VapC is a bacterial ribonuclease, the toxin of a toxin-antitoxin pair. The site considered here is a mostly helical surface that mixes nonpolar and charged side chains, and the binder is a nanobody. All structures and binding outcomes described are computed, not measured.

Target sequence: MIVDTSAIMAILLDEPERPSFVAMLAQTTLPRISAGSWIELAAVQGRGNRDFRHALERLVTEFGLRVEPVSTEQARIGAEAYRTYGQGSGHRARLNFGDCFAYALARESAEPLLFKGDDFGHTDVRAA

Starting nanobody: QVQLVETGGGSVQAGDSLTLSCAASERTDSLILMGWYRQVPGKEREPVAALITEDGKENYADSVEGRFTISRDNAKNTMYLRMSSLKPEDTAVYYCAAVYDGRGGLLGLYWGQGTQVTVSS

Computed backbone of the complex, before any changes:
């Protein structure tokens, strides 16, 4: 199972999806997040003037969340995803820059993606 | 904060049934999940079954679906794993686990001591 930034933020911000997303993390042997999504978490955190570093460390250690490098193949997949589904493409998915990292990892690994919202639901990735 | 005690492990023959119990020593109002995990020596601990508090949904690993049943008795603060049609590959240490939503939004994953299940051919 691949985890998008949106799912982690839903947990950290105590949004309604928190219990179901935490349960999915607990039931996954090896949940993974793209290094691109990891950097996006820092950007979102700084934009909100919030510090989730301790809570994020707890998620990583308690649930075994692994940060995955972005490969050349993922870069190709992500670039194509932005052309097809990106903001300004006309596609209803309207993926942003950060979304393409999660998309690329899910596509390369052929794993379902855990996310909040509707954007990825209009793409060819499976929802977790 | 959450103490979990497993009972009911033991040695059985292939095709037999066994029921595991997990008692929480103290009650909590904020358990998100209670579940069972198992570990074979040299492998990572893997999820077996879980009961999600919010909606009562039961989740099973593919390898045990249709053979194992998770249940909970809230009055006794006890969770059960009924294991039927046991196979030698079900041999493992079985751990009870709970997810607790702590103060300040910090999550805790708590484990019991483990109970051995051995299934002989």
């Amino acid at each position: 199972m691949i985890v998008d930034t949106s799912a982690i933020m839903a947990i950290l911000l105590d949004e309604p999806e928190r219990p179901s997303f935490v349960a999915m993390l607990a039931q996954t042997t090896l949940p993974r997040i793209s290094a691109g999504s990891w950097i996006e978490l820092a950007a979102v955190q700084g934009r909100g003037n919030r510090d989730f570093r301790h809570a994020l460390e707890r998620l990583v250690t308690e649930f075994g969340l692994r940060v995955e490098p972005v490969s050349t193949e993922q870069a190709r997949i992500g670039a194509e995803a932005y052309r097809t589904y990106g903001q300004g493409s006309g596609h209803r998915a309207r993926l942003n820059f950060g979304d393409c990292f999660a998309y690329a990892l899910a596509r390369e690994s052929a794993e379902p993606l855990l996310f909040k919202g509707d954007d990825f639901g209009h793409t060819d990735v499976r929802a977790a | 904060q959450v103490q979990l005690v497993e009972t009911g492990g033991g040695s059985v023959q292939a095709g037999d049934s066994l029921t595991l119990s997990c008692a929480a020593s103290e009650r909590t109002d904020s358990l998100i999940l209670m579940g069972w995990y198992r570990q074979v020596p040299g492998k990572e601990r893997e999820p077996v079954a879980a009961l999600i508090t919010e909606d009562g949904k039961e989740n099973y690993a593919d390898s045990v679906e249709g053979r194992f049943t998770i249940s909970r008795d809230n009055a006794k603060n006890t969770m059960y794993l009924r294991m039927s049609s046991l196979k030698p590959e079900d041999t493992a240490v079985y751990y009870c686990a709970a997810v607790y939503d702590g103060r300040g939004g910090l999550l805790g994953l708590y484990w019991g001591q483990g109970t051995q299940v051995t299934v002989s051919s």

Residues are numbered sequentially along each chain, without an antibody numbering scheme. At the start, the binder's CDR1 residues Ile32 and Leu33 cover target Pro19, Val22, Ala23 and Gln27, while framework Tyr37 hydrogen-bonds to the backbone of target Ala26. In CDR3, Val99, Leu107 and Leu109 gather around target Arg58, Glu62 and Phe63, and the binder's Asp101 forms a salt bridge with target Arg18. Each round mutates the best binder so far, called the parent.

Round 1 combines E54S and G104D, and the variant scores level with the parent. Binder Glu54 only grazes target Pro19 and Ser20, and serine still grazes the proline. Position 104 has no lasting contact as glycine or aspartate. Although binder Leu109 loses its backbone hydrogen bond to target Glu62, these peripheral mutations have little net effect, and neither is kept.

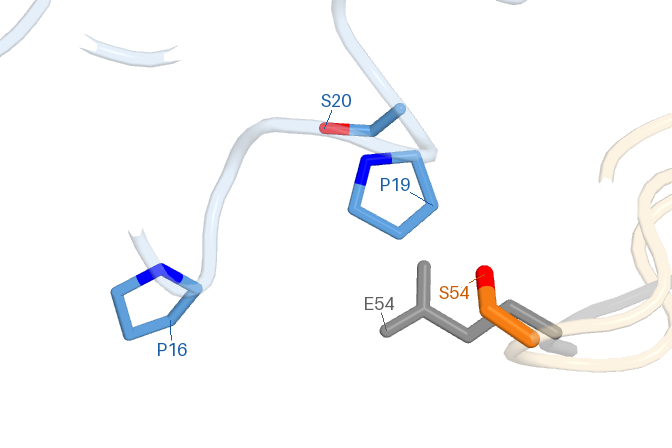
E54S beside target Pro16, Pro19 and Ser20, with the old side chain in gray, the new one in orange and target residues in blue. Dashes in these pictures mark polar contacts in a single prediction; some don't hold up in repeat predictions, and the text doesn't count them.

With L107Q and L109K, round 2 scores far below the parent. Binder Leu107 ordinarily rests on target Val22 and Phe63, and binder Leu109 on target Glu62, each also making a backbone hydrogen bond. The variant cannot be placed reliably on the target. Replacing both leucines with polar residues probably removes important hydrophobic packing, and the possible attraction between lysine and glutamate does not rescue it.

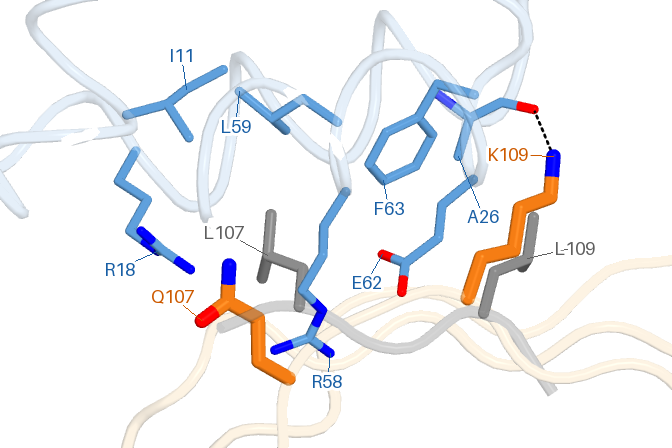
L107Q and L109K among target residues including Arg58, Glu62 and Phe63.

Round 3 introduces A50S and G105Y and scores below the parent. Binder Ala50 lies against target Gln27, whereas binder Gly105 has no stable partner. One mutation adds a hydroxyl at a packed position and the other puts a large ring on a flexible loop. Either could interfere, but the variant's placement is too uncertain to tell.

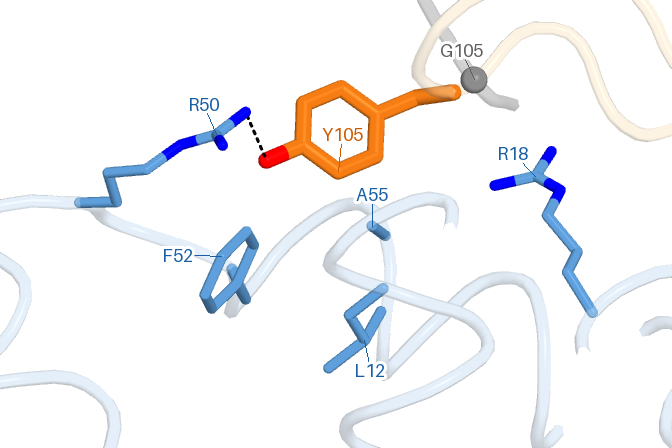
G105Y with target Leu12, Arg18, Arg50, Phe52 and Ala55.

In round 4, T28S, L33F and T53V together score above the parent. Binder Phe33 retains leucine's contacts with target Ala23 and Gln27 and also reaches Ala26. Elsewhere, binder Val99 gains packing against target Val22, and binder Asn59 loses a hydrogen bond to target Gln27. Positions 28 and 53 make no persistent contact before or after. A broad ring covering two small alanines is a plausible source of the gain, though it is not tested alone. All three mutations carry forward.

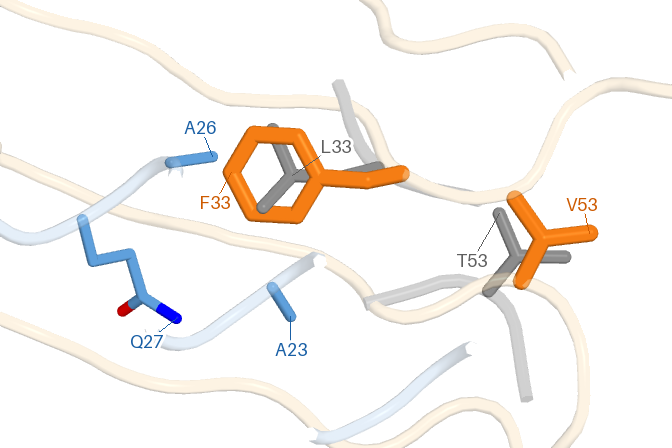
L33F and T53V, shown with target Ala23, Ala26 and Gln27.

Round 5 brings I52T, V99F and L109I, which score far below the new parent. In the parent, binder Ile52 covers target Pro19 and Ala23, binder Val99 meets target Val22 and Phe63, and binder Leu109 adjoins target Glu62. No dependable arrangement emerges for the variant. Phenylalanine may overfill the space that valine occupies, but altered packing at the other two positions could matter as well.

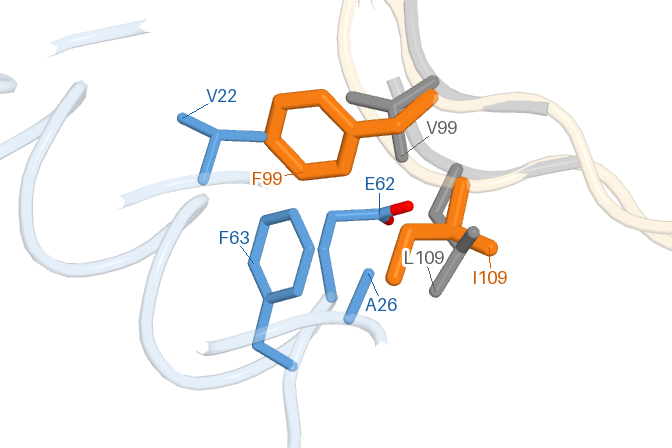
V99F and L109I near target Val22, Ala26, Glu62 and Phe63, with the variant laid onto the parent's pose.

The mutations of round 6, I52L, E54D and L106Q, score below the parent. Binder residue 52 shifts from target Pro19 and Ala23 to Ser20, and the shorter binder Asp54 loses the contact that glutamate now makes with target Pro19. Binder Leu106 sits against target His54 and Ala55, but glutamine only brushes target Arg18 and His54. The cost may come from looser packing in several places.

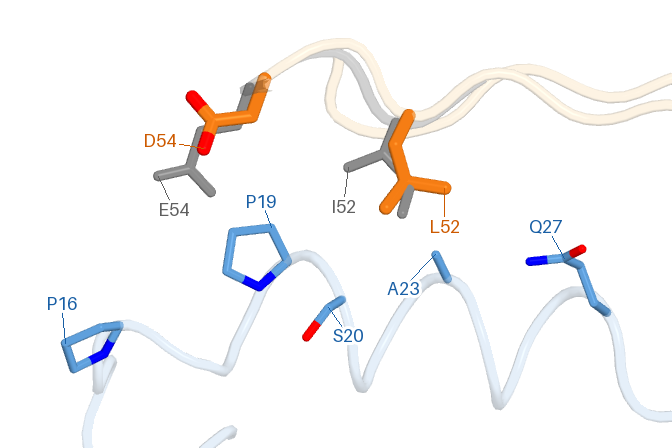
I52L and E54D alongside target Pro16, Pro19, Ser20, Ala23 and Gln27.

Round 7 makes the single mutation R103G and scores far above the parent. Neither arginine nor glycine holds a contact with the target, so the effect appears indirect. Binder Ile52 adds packing against target Ser20, and the backbone of binder Leu106 gains a hydrogen bond to target Arg18, while the backbone bonds from binder Leu107 and Leu109 disappear. Glycine may let CDR3 settle more comfortably, or losing a positive charge may help near a site with several arginines. R103G is kept.

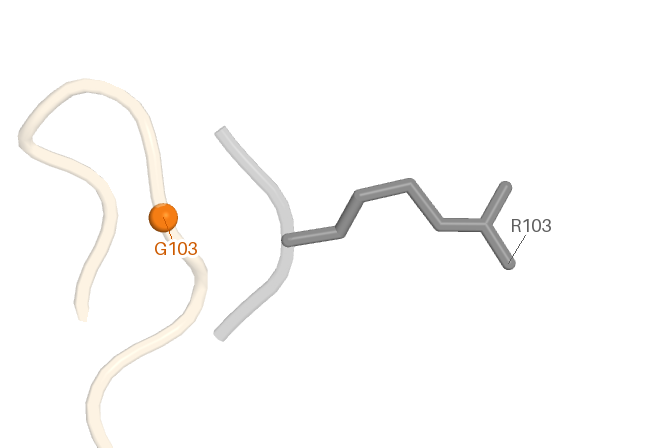
R103G with the old binder laid onto the new pose and no target residue near enough to be drawn.

G102L and G104E follow in round 8, giving a design that scores above the parent. Binder Leu102 lightly touches target Arg58, where glycine had no steady contact, and binder Glu104 adds target Arg50 to that position's glancing contacts with Phe52 and Ala55. The backbone hydrogen bonds from binder Leu107 and Leu109 to target Arg58 and Glu62 return. In exchange, binder Leu106 loses its bond to target Arg18, and binder Leu107 leaves target Val22. An adjusted loop and an acid near arginine may both contribute. Both mutations join the parent.

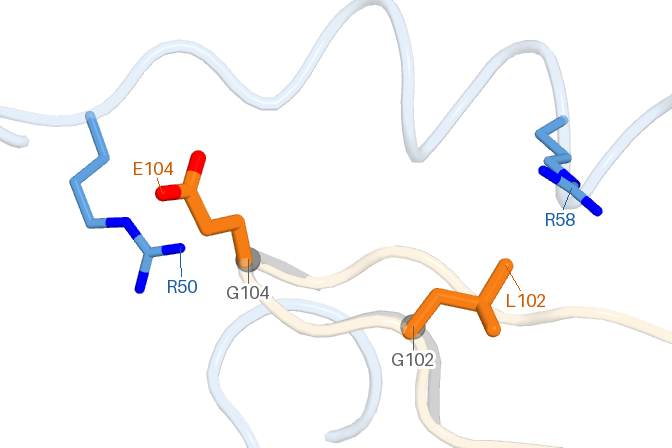
G102L and G104E with target Arg50 and Arg58.

Round 9 tests G108F alone, and it scores far below the parent. Binder Gly108 skims target Arg58 and Glu62. Phenylalanine presses against that arginine, but binder Leu106 loses its own packing there, and binder Ile32 parts from target Pro19. The ring seems to gain its contact by displacing others, so a lightly contacting glycine need not mark spare room.

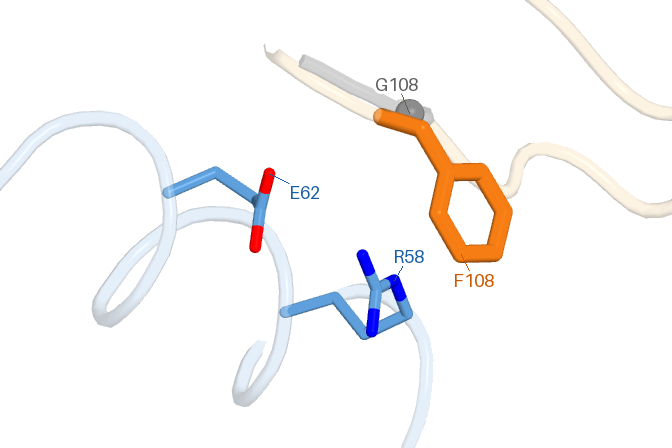
G108F next to target Arg58 and Glu62.

Pairing A50P with I52Y, round 10 also scores far below the parent. Binder Pro50 still meets target Gln27. Binder Tyr52 hydrogen-bonds to that glutamine and keeps target Ala23, but gives up Pro19 and Ser20. Binder Phe33 loses its contact with the glutamine too. Apparently neither the new bond nor a new contact between binder Glu44 and target Thr29 repays the lost packing.

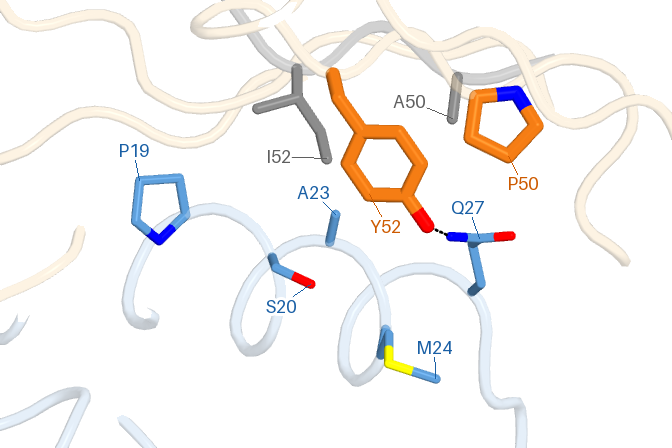
A50P and I52Y with target Pro19, Ser20, Ala23, Met24 and Gln27.

In round 11, a variant carrying L102F, E104N and G108R scores far below the parent. Binder Phe102 loses the light touch on target Arg58, and binder Asn104 brushes only target Ala55. Binder Arg108 forms a salt bridge with target Glu62, but also lies against the like-charged Arg58. Binder Ile32 and Leu106 each lose a packing contact, and Leu107 its backbone bond. The resemblance to round 9 suggests that bulk at position 108 is again part of the problem.

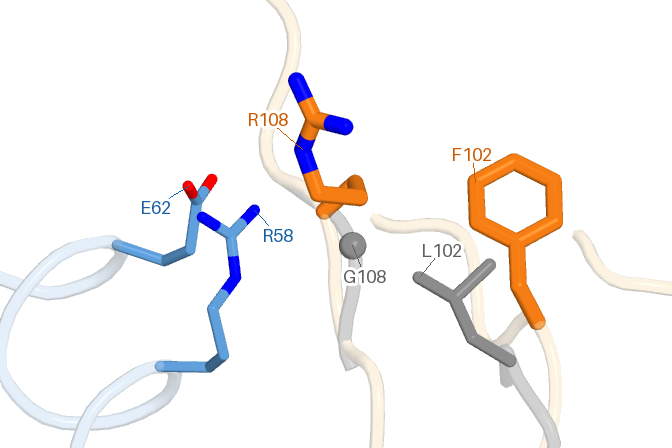
G108R and L102F, shown with target Arg58 and Glu62.

Round 12 applies G105L and L109I and scores below the parent. Binder Gly105 now lies loosely among target Leu12, Arg18, Arg50, Phe52 and Ala55, whereas leucine settles on Phe52 alone. Binder Ile109 preserves both interactions with target Glu62. Binder Leu107 gains contact with target Arg18 but loses its bond to Arg58, hinting at an unfavorable loop shift, even though binder Asp101 is no longer close to the like-charged target Asp14.

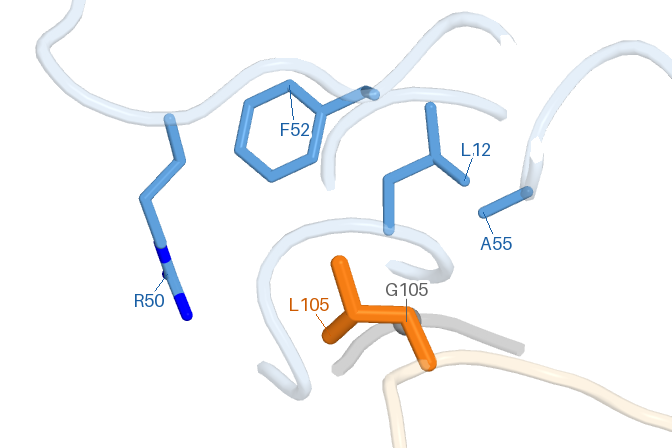
G105L amid target Leu12, Arg50, Phe52 and Ala55.

E104D, in round 13, scores about the same as the parent, which is retained. Both acids make the same slight contacts with target Arg50, Phe52 and Ala55. Binder Leu106 loses target His54, while binder Glu44 gains target Thr29. The length of the acid seems to matter little at this edge of the interface.

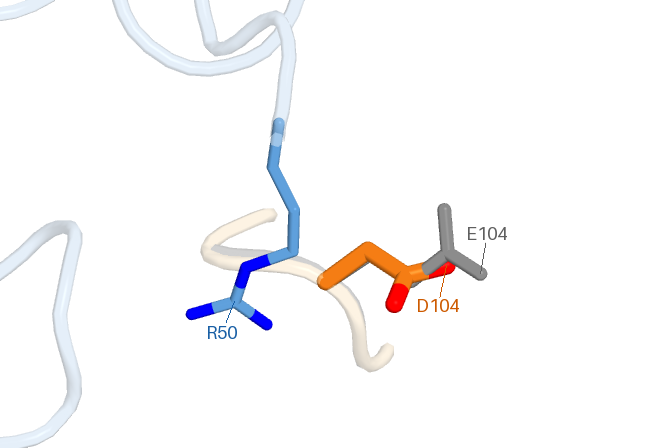
E104D beside target Arg50.

Round 14 joins A50V to L107F, and the result scores far below the parent. Binder Val50 keeps the contact with target Gln27. Binder Phe107 retains the backbone bond to target Arg58, but its ring lies against target Ile11, Arg18 and Val22 instead of Phe63. More partners need not mean a better fit: leaving Phe63 may be costly, or valine may crowd position 50.

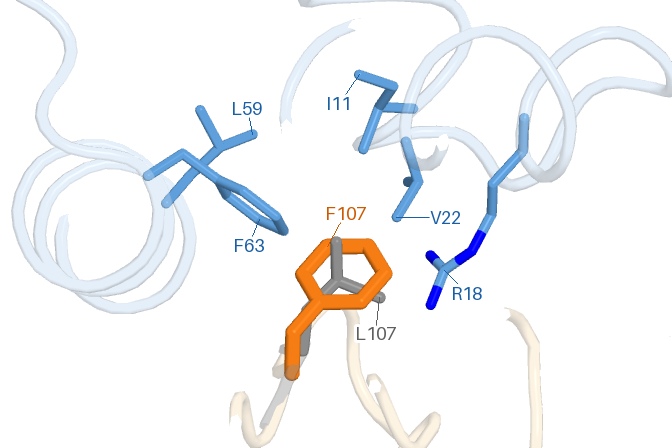
L107F among target Ile11, Arg18, Val22, Leu59 and Phe63.

With I32T and L109V, round 15 scores far below the parent. Where binder Ile32 covers target Pro19 and Val22, the smaller, more polar threonine scarcely reaches the valine. Binder Val109 contacts target Glu62 and Phe63 but lacks leucine's backbone hydrogen bond. Binder Ile52 also comes away from target Pro19 and Ser20, so both sides of the interface probably suffer.

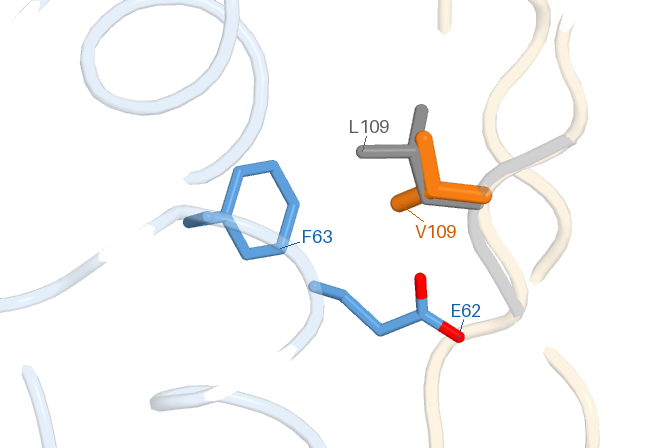
L109V with target Glu62 and Phe63.

The best design is therefore the one from round 8, which carries T28S, L33F, T53V, G102L, R103G and G104E. It scores far above the starting nanobody, and its interface is predicted with confidence.

Final sequence: QVQLVETGGGSVQAGDSLTLSCAASERSDSLIFMGWYRQVPGKEREPVAALIVEDGKENYADSVEGRFTISRDNAKNTMYLRMSSLKPEDTAVYYCAAVYDLGEGLLGLYWGQGTQVTVSS

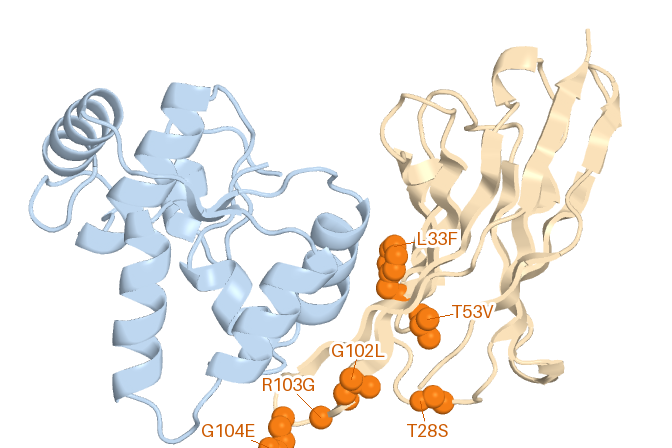
The whole final complex, with the target in pale blue, the binder in pale orange and side chains that differ from the start as orange spheres.

The predictions favor a binder that covers two helical stretches of VapC with closely fitted nonpolar side chains. Against target Pro19 through Gln27, the binder offers aliphatic Ile32 and Ile52, aromatic Phe33 and small Ala50, supported by framework Pro47 and the hydrogen bond from Tyr37. Against target His54 through Phe63, it offers compact Val99 and leucines at 106, 107 and 109, the last two also bonding through their backbones. Binder Asp101 supplies an acid for target Arg18.

Single mutations give the clearest guidance within CDR3: glycine is favored over arginine at 103 and over phenylalanine at 108, and either acid serves at 104. Evidence from combined mutations is less certain, but argues against polar replacements for the packing residues, aromatic rings at 52, 99 or 107, and larger side chains at 50 or 105. For predicted binding to this surface, a new hydrogen bond or salt bridge is a poor trade when it comes with the loss of existing packing.